# Point mutants of a nanobody designed against a Pseudodonghicola NUDIX hydrolase

Target, a NUDIX hydrolase from Pseudodonghicola: MSGKNGKPRKQYGALPFIQVGGKLRVVLITSRTHQNWIFPKGNRVPGRSGADSALQEAREEAGVIGRRWGRMKLRGIVDHPDGKIDLTLYPMRVERLRTSWPEAHQRRRVLVSVCEGEKLLTFKASRRMLRQWAAHFRNLPAEAGGGLSRSRSSQDSRARSGCR

Starting nanobody (numbered sequentially, not by an antibody scheme): QVQLVESGGGLVQAGGSLRLSCAASRSIPPLLSMGWYRQAPGKQRELVADIFDNGNTTYADSVKGRFTIARDNAKNTAYLQMNSLKPEDTAVYYCNALQMEDPIEPLWGQGTQVTVSS

Predicted complex (target, then binder):
Amino acid sequence: MSGKNGKPRKQYGALPFIQVGGKLRVVLITSRTHQNWIFPKGNRVPGRSGADSALQEAREEAGVIGRRWGRMKLRGIVDHPDGKIDLTLYPMRVERLRTSWPEAHQRRRVLVSVCEGEKLLTFKASRRMLRQWAAHFRNLPAEAGGGLSRSRSSQDSRARSGCR
Amino acid sequence: QVQLVESGGGLVQAGGSLRLSCAASRSIPPLLSMGWYRQAPGKQRELVADIFDNGNTTYADSVKGRFTIARDNAKNTAYLQMNSLKPEDTAVYYCNALQMEDPIEPLWGQGTQVTVSS
């Protein structure tokens, strides 16, 4: 019944990521109806937390198995054509990528750099949440499960056009 | 465990070309991606190029237009064609791969030296 009182519909999603060679990569999928590039998300599963619902959506929609990373969550309002969505994203460390999963035939899946992910993501709120996560992750110490390779000279995270 | 074997490095003059190869010892489970990273002395290892099982590629800005990555899935081999080489391309080049189905863990080759003389 989200949106009954004019309030955005609540949804819960995962921000699935892998760290390899000091680089952060994220998993994106296409939505079924409009083929927008999004993070896996859905309504809260009855009897589960928002975080557990997000992990379930990652498995079913994106073939991603993993664990919630820390306690951080990201939140934003997505201006979807079918109505506003109050989206919470939970960073999720990917442990396995499946070659077959429930919605594999309905959705495309890609694993991309943060910069390329910003270019692909359809909605401004999702792009902003990805940027917030990547900046946060880059500043963490390695023993906290964070840390990316860092150039001492340029941080191109705010470059207007992206992956150069 | 899958092993990655690189070849094709060496010494070349600026403006020249080299082709790196990286062969995976087996195809099961399927490889999600193959690619190259490079590391110059005193620098962090950086992505050069990668190619995913669906053909999608990524290139570092510094090599875009000069390097081309390709993948032969029948041979479990990736190739990096490096044209118009510059002294700043000098580095050890490491093949990298990601597996599907098993726990995600980056696989690394032993590295091959590329030296570009001016």
């Amino acid at each position: 019944m989200s949106g009954k009182n004019g309030k955005p519909r609540k949804q819960y999603g995962a921000l699935p990521f892998i760290q390899v060679g000091g680089k952060l990569r994220v998993v994106l999928i296409t939505s079924r109806t409009h083929q927008n590039w999004i993070f896996p998300k859905g309504n809260r599963v009855p009897g589960r937390s928002g975080a557990d619902s997000a992990l379930q959506e990652a498995r079913e929609e994106a073939g991603v198995i993993g664990r919630r990373w820390g306690r951080m969550k990201l939140r934003g309002i997505v201006d979807h054509p079918d109505g506003k969505i109050d989206l919470t994203l939970y960073p999720m460390r990917v442990e396995r990528l499946r070659t077959s999963w429930p919605e594999a035939h309905q959705r495309r899946r890609v694993l991309v750099s943060v910069c390329e992910g910003e270019k692909l993501l359809t909605f401004k709120a999702s792009r902003r949440m990805l940027r917030q996560w990547a900046a946060h992750f880059r500043n963490l110490p390695a023993e906290a499960g964070g840390g990316l390779s860092r150039s001492r000279s340029s941080q191109d995270s705010r470059a207007r056009s992206g992956c150069r | 465990q899958v092993q990655l074997v690189e070849s094709g490095g060496g010494l070349v003059q600026a403006g020249g070309s080299l082709r790196l190869s990286c062969a995976a010892s087996r195809s099961i489970p399927p490889l999600l991606s193959m690619g190259w990273y490079r590391q110059a002395p005193g620098k962090q290892r950086e992505l050069v190029a990668d190619i995913f099982d669906n053909g999608n590629t990524t290139y570092a800005d510094s090599v875009k237009g000069r390097f081309t990555i390709a993948r032969d899935n029948a041979k479990n081999t990736a190739y990096l064609q490096m044209n118009s080489l510059k002294p700043e391309d000098t580095a050890v080049y490491y093949c990298n791969a990601l597996q599907m189905e098993d726990p995600i863990e980056p696989l690394w080759g032993q590295g091959t030296q590329v030296t570009v003389s001016s």

Every structure and binding outcome described here was predicted computationally, and none was measured.

## 1. L98D

In the starting design, the first baseline, CDR3 residue L98 rested against target V20. The prediction was that L98D left the nanobody binding much less tightly. The mutant could not be placed reliably on the target, probably because a charged carboxylate was a poor partner for the nonpolar valine.

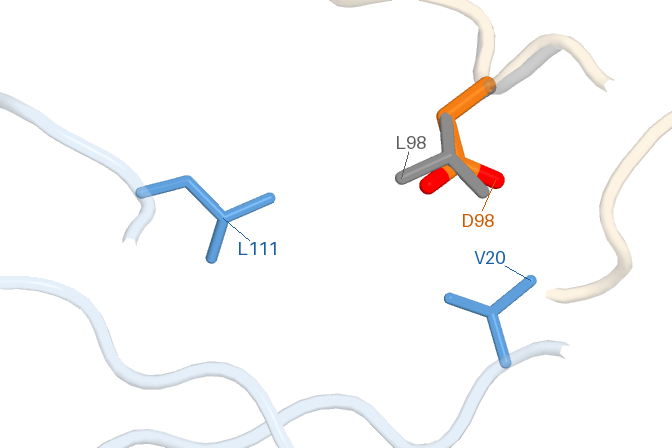
L98D overlaid on the baseline pose near target V20 and L111, with the old side chain gray, the new one orange and target residues blue. In every panel, a dashed line is a polar contact in that particular model; the discussion ignores those that don't recur across predictions.

## 2. P106A

P106, in CDR3, had no consistent contact with the target. Built from the baseline, the P106A mutant was predicted to be the weaker binder. Its binding mode was uncertain. Proline restricts the backbone, so P106 may have helped indirectly by shaping the loop.

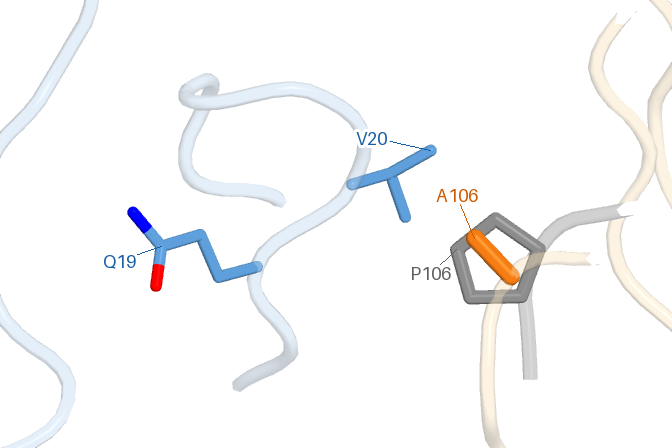
P106A with target Q19 and V20.

## 3. M100L

CDR3 residue M100 lay against target T99. With M100L, the modelled interaction suffered greatly, and no dependable complex emerged. Although leucine is also hydrophobic, its branched side chain may have fitted poorly where flexible methionine had been accommodated.

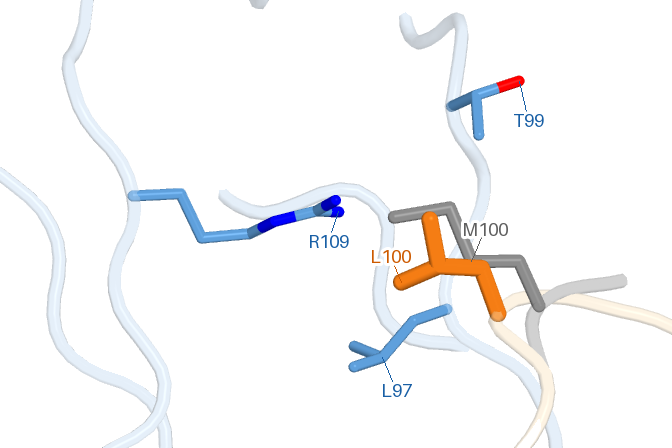
M100L with target L97, T99 and R109.

## 4. D102G

D102, in CDR3, only grazed target E95 and R96. In the D102G mutant, computed binding was weaker than in the baseline, and the nanobody's position was poorly defined. Such marginal contacts hardly explained the loss, but glycine may have made the loop too flexible.

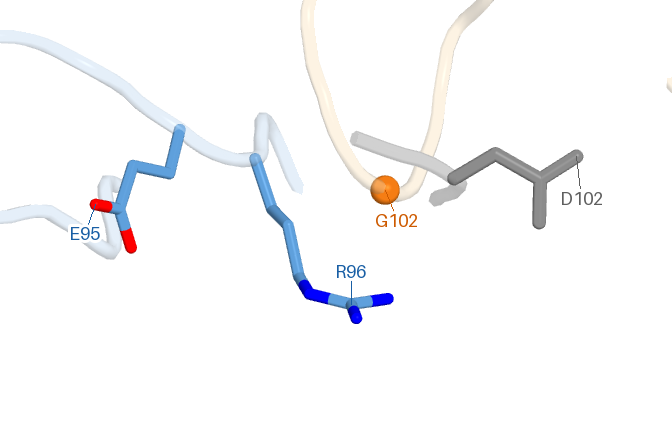
D102G overlaid on the baseline pose near target E95 and R96.

## 5. P106T

P106T placed threonine at the CDR3 proline that lacked a regular target partner. This mutation was predicted to leave the nanobody binding far less tightly, with no trustworthy pose. The losses with both alanine and threonine suggested that the proline ring supported the loop's conformation.

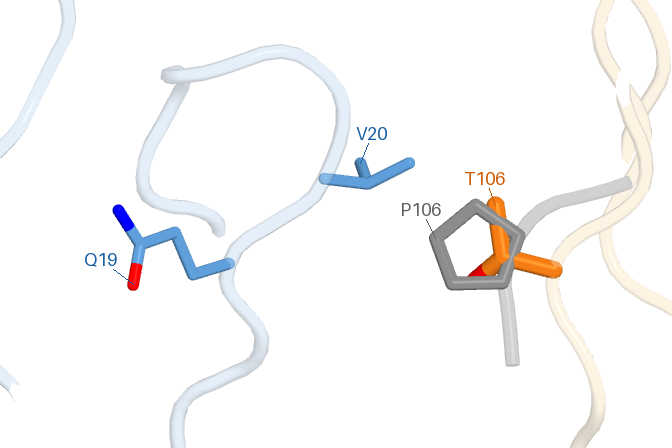
P106T overlaid on the baseline pose near target Q19 and V20.

## 6. P30V

CDR1 residue P30 contacted target T99. The P30V mutant, made from the baseline, was computed to be the weaker binder of the two. Its contacts could not be assigned with confidence. Valine is similar in size and also nonpolar, so proline's ring shape or rigidity probably mattered.

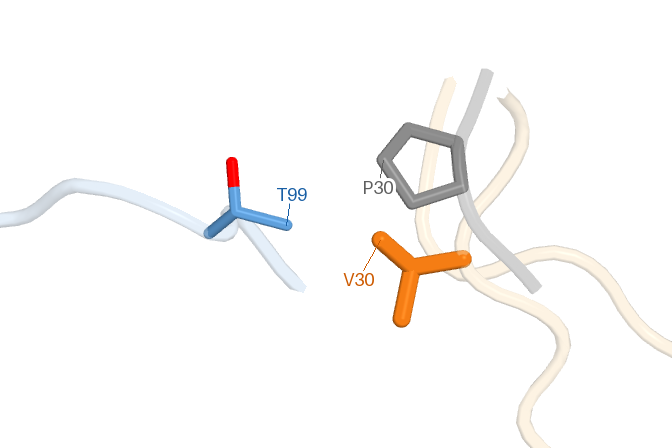
P30V with target T99.

## 7. L32K

L32, in CDR1, nestled against target L97 and L111. The predicted interaction suffered severely with L32K, and no convincing arrangement was found. Lysine would have brought a charge into a hydrophobic patch close to target R109, a likely reason for the loss.

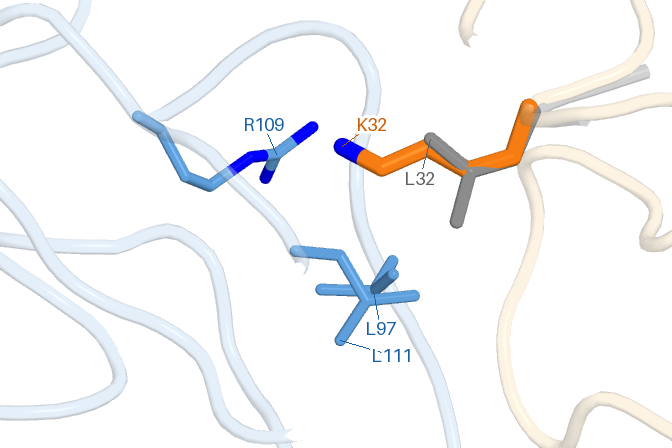
L32K overlaid on the baseline pose near target L97, R109 and L111.

## 8. N96W

Nanobody N96, at the base of CDR3, made only glancing contact with target V20. In the N96W mutant, modelled binding was weaker than in the baseline. No reliable pose was available to show why, although tryptophan may have been too bulky here.

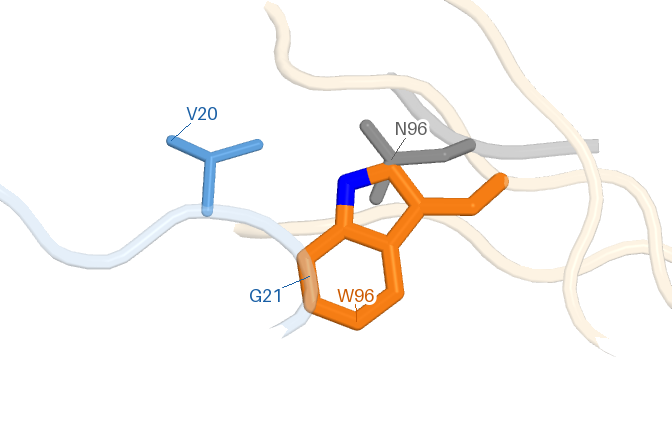
N96W with target V20 and G21.

## 9. D102N

D102N neutralized the CDR3 aspartate that brushed target E95 and R96. According to the prediction, this left the nanobody binding much more tightly, and the mutant became the baseline. N102 touched the same two residues just as lightly, so contacts did not explain the gain. Asparagine may have eased repulsion from target E95 or neighbouring CDR3 glutamates without loosening the backbone as glycine could.

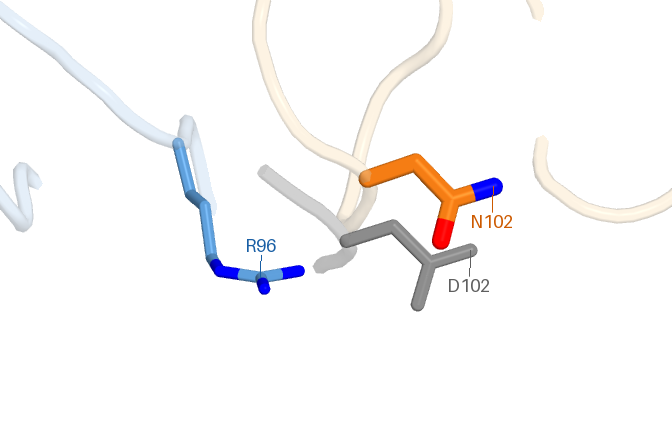
D102N with target R96.

## 10. D50W

CDR2 residue D50 formed a salt bridge with target R25. The D50W mutant was built from the D102N baseline and was predicted to be by far the weaker binder. It had no well-defined placement on the target. Loss of the charge pair, the added bulk or both could have been responsible.

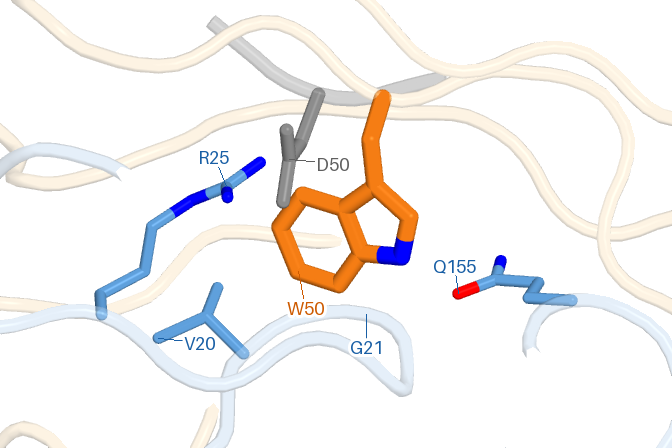
D50W with target V20, G21, R25 and Q155.

## 11. M100S

M100S shortened the CDR3 side chain that leaned on target T99. The computed interaction suffered. S100 only skimmed target L97 and T99, and new contacts from nanobody F52 to target V112 and from nanobody N54 to target V110 did not compensate. Together with M100L on the earlier baseline, this suggested a preference for a long, unbranched, nonpolar side chain.

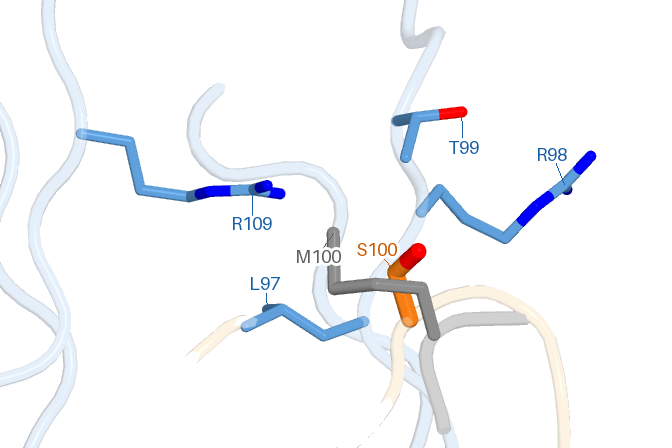
M100S with target L97, R98, T99 and R109.

## 12. D50R

D50R reversed the charge of the CDR2 residue paired with target R25. In this mutant, predicted binding was much weaker than in the baseline, and no credible pose was obtained. Arginine probably repelled target R25 and, like tryptophan, replaced a small acidic partner with a large side chain.

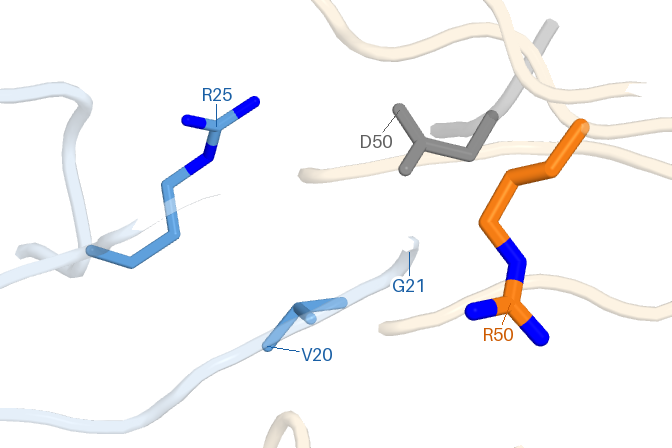
D50R with target V20, G21 and R25.

## 13. E105D

E105, in CDR3, made no persistent target contact. E105D was computed to leave the nanobody binding far less tightly, with its orientation unresolved. The charge was unchanged, and the contacts offered no explanation. Glutamate's extra length may have supported interactions within the nanobody.

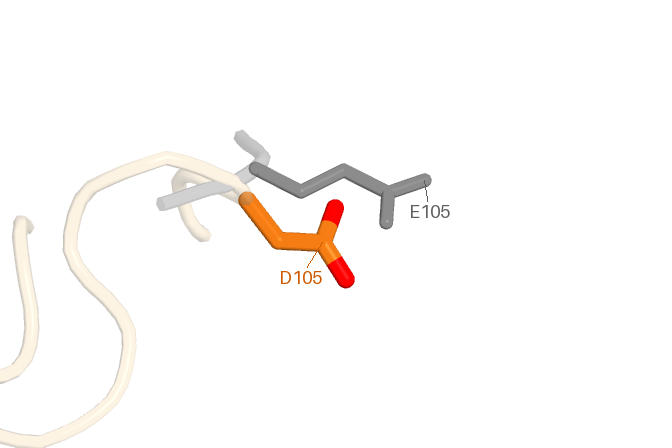
E105D, with no target residue near enough to be drawn.

## 14. E101Y

CDR3 residue E101 formed a salt bridge with target R98, lay against target R98 and T99, and hydrogen-bonded to the latter's side chain and backbone. Its own backbone bonded to target R96 and L97. Derived from the baseline, the E101Y mutant was predicted to be a much weaker binder. The complex could not be modelled confidently, presumably because a neutral aromatic side chain could not sustain this polar network.

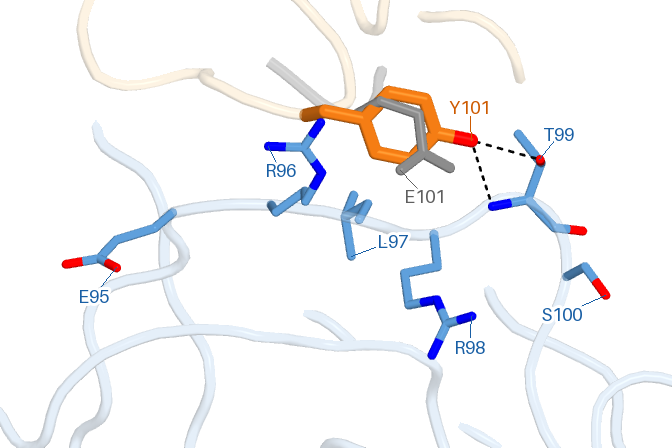
E101Y with target E95, R96, L97, R98, T99 and S100.

## 15. P103L

P103, in CDR3, sat against target R96. With P103L, the predicted interaction benefited greatly, and this mutant, which retained D102N, became the baseline. L103 packed against target I18, E95, R96 and L97 and formed a backbone-to-backbone hydrogen bond with E95, a role that nanobody I104 had filled in the starting design.

The pose also shifted. Nanobody M100 took over the backbone pairing with target L97 from E101, which also lost its backbone bond to target R96. Framework L47 replaced Y37 in packing against target G21, and CDR2 residue F52 reached target V20. Leucine supplies both a larger hydrophobic side chain and the backbone NH that proline lacks, which probably let CDR3 align with the target strand in a more favorable register.

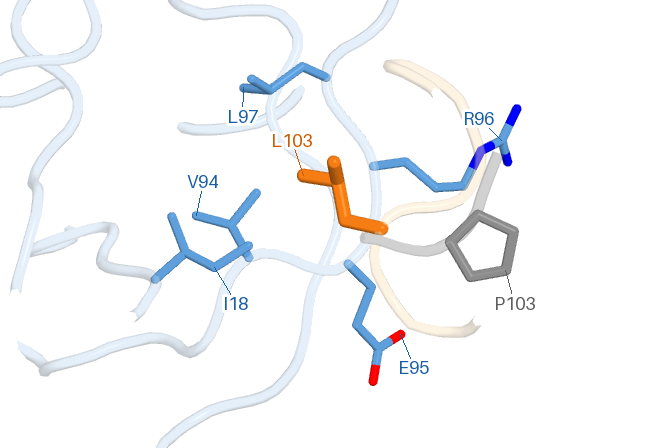
P103L with target I18, V94, E95, R96 and L97.

## 16. I104H

In the new baseline, CDR3 residue I104 packed only against target E95. In the I104H mutant, modelled binding was weaker than in that baseline. H104 scarcely reached the same glutamate, suggesting that the flat, more polar ring fitted less closely than isoleucine.

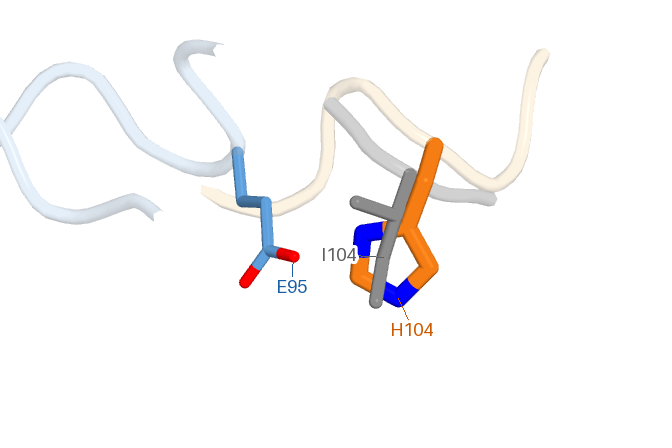
I104H with target E95.

## Final design and interface preferences

The best design carried D102N and P103L. It had a confidently modelled interface and was predicted to bind much more strongly than the starting nanobody.

Final sequence: QVQLVESGGGLVQAGGSLRLSCAASRSIPPLLSMGWYRQAPGKQRELVADIFDNGNTTYADSVKGRFTIARDNAKNTAYLQMNSLKPEDTAVYYCNALQMENLIEPLWGQGTQVTVSS

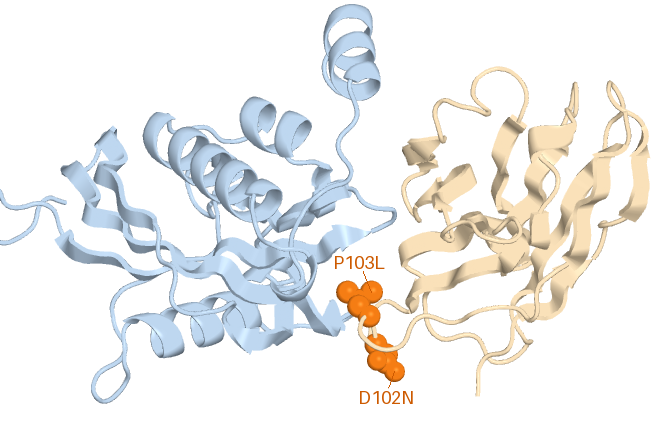
The final complex, with the target pale blue, the nanobody pale orange and the side chains introduced by D102N and P103L as orange spheres.

The predictions favored a CDR3 that paired its backbone with the target strand at E95 and L97. Within that loop, they preferred flexible methionine at 100, glutamate at 101 to bridge target R96 and R98, neutral asparagine at 102, and aliphatic side chains at 103 and 104. Nonpolar contacts surrounded this core, with nanobody P30 on target T99, L32 on target L97 and L111, L47 on target G21, F52 on target V20, R25 and L111, and L98 on target V20.

Nanobody position 50 favored aspartate over tryptophan or arginine, although this was tested only before the pose shifted. Its salt bridge was absent from the final interface, where nanobody T58 hydrogen-bonded to target R25.

The predictions disfavored charges at nanobody positions 32 and 98, large aromatics at 96 and 101, and glycine at 102. They also favored keeping P30, E105 and P106, even though the last two had no lasting contact with the target.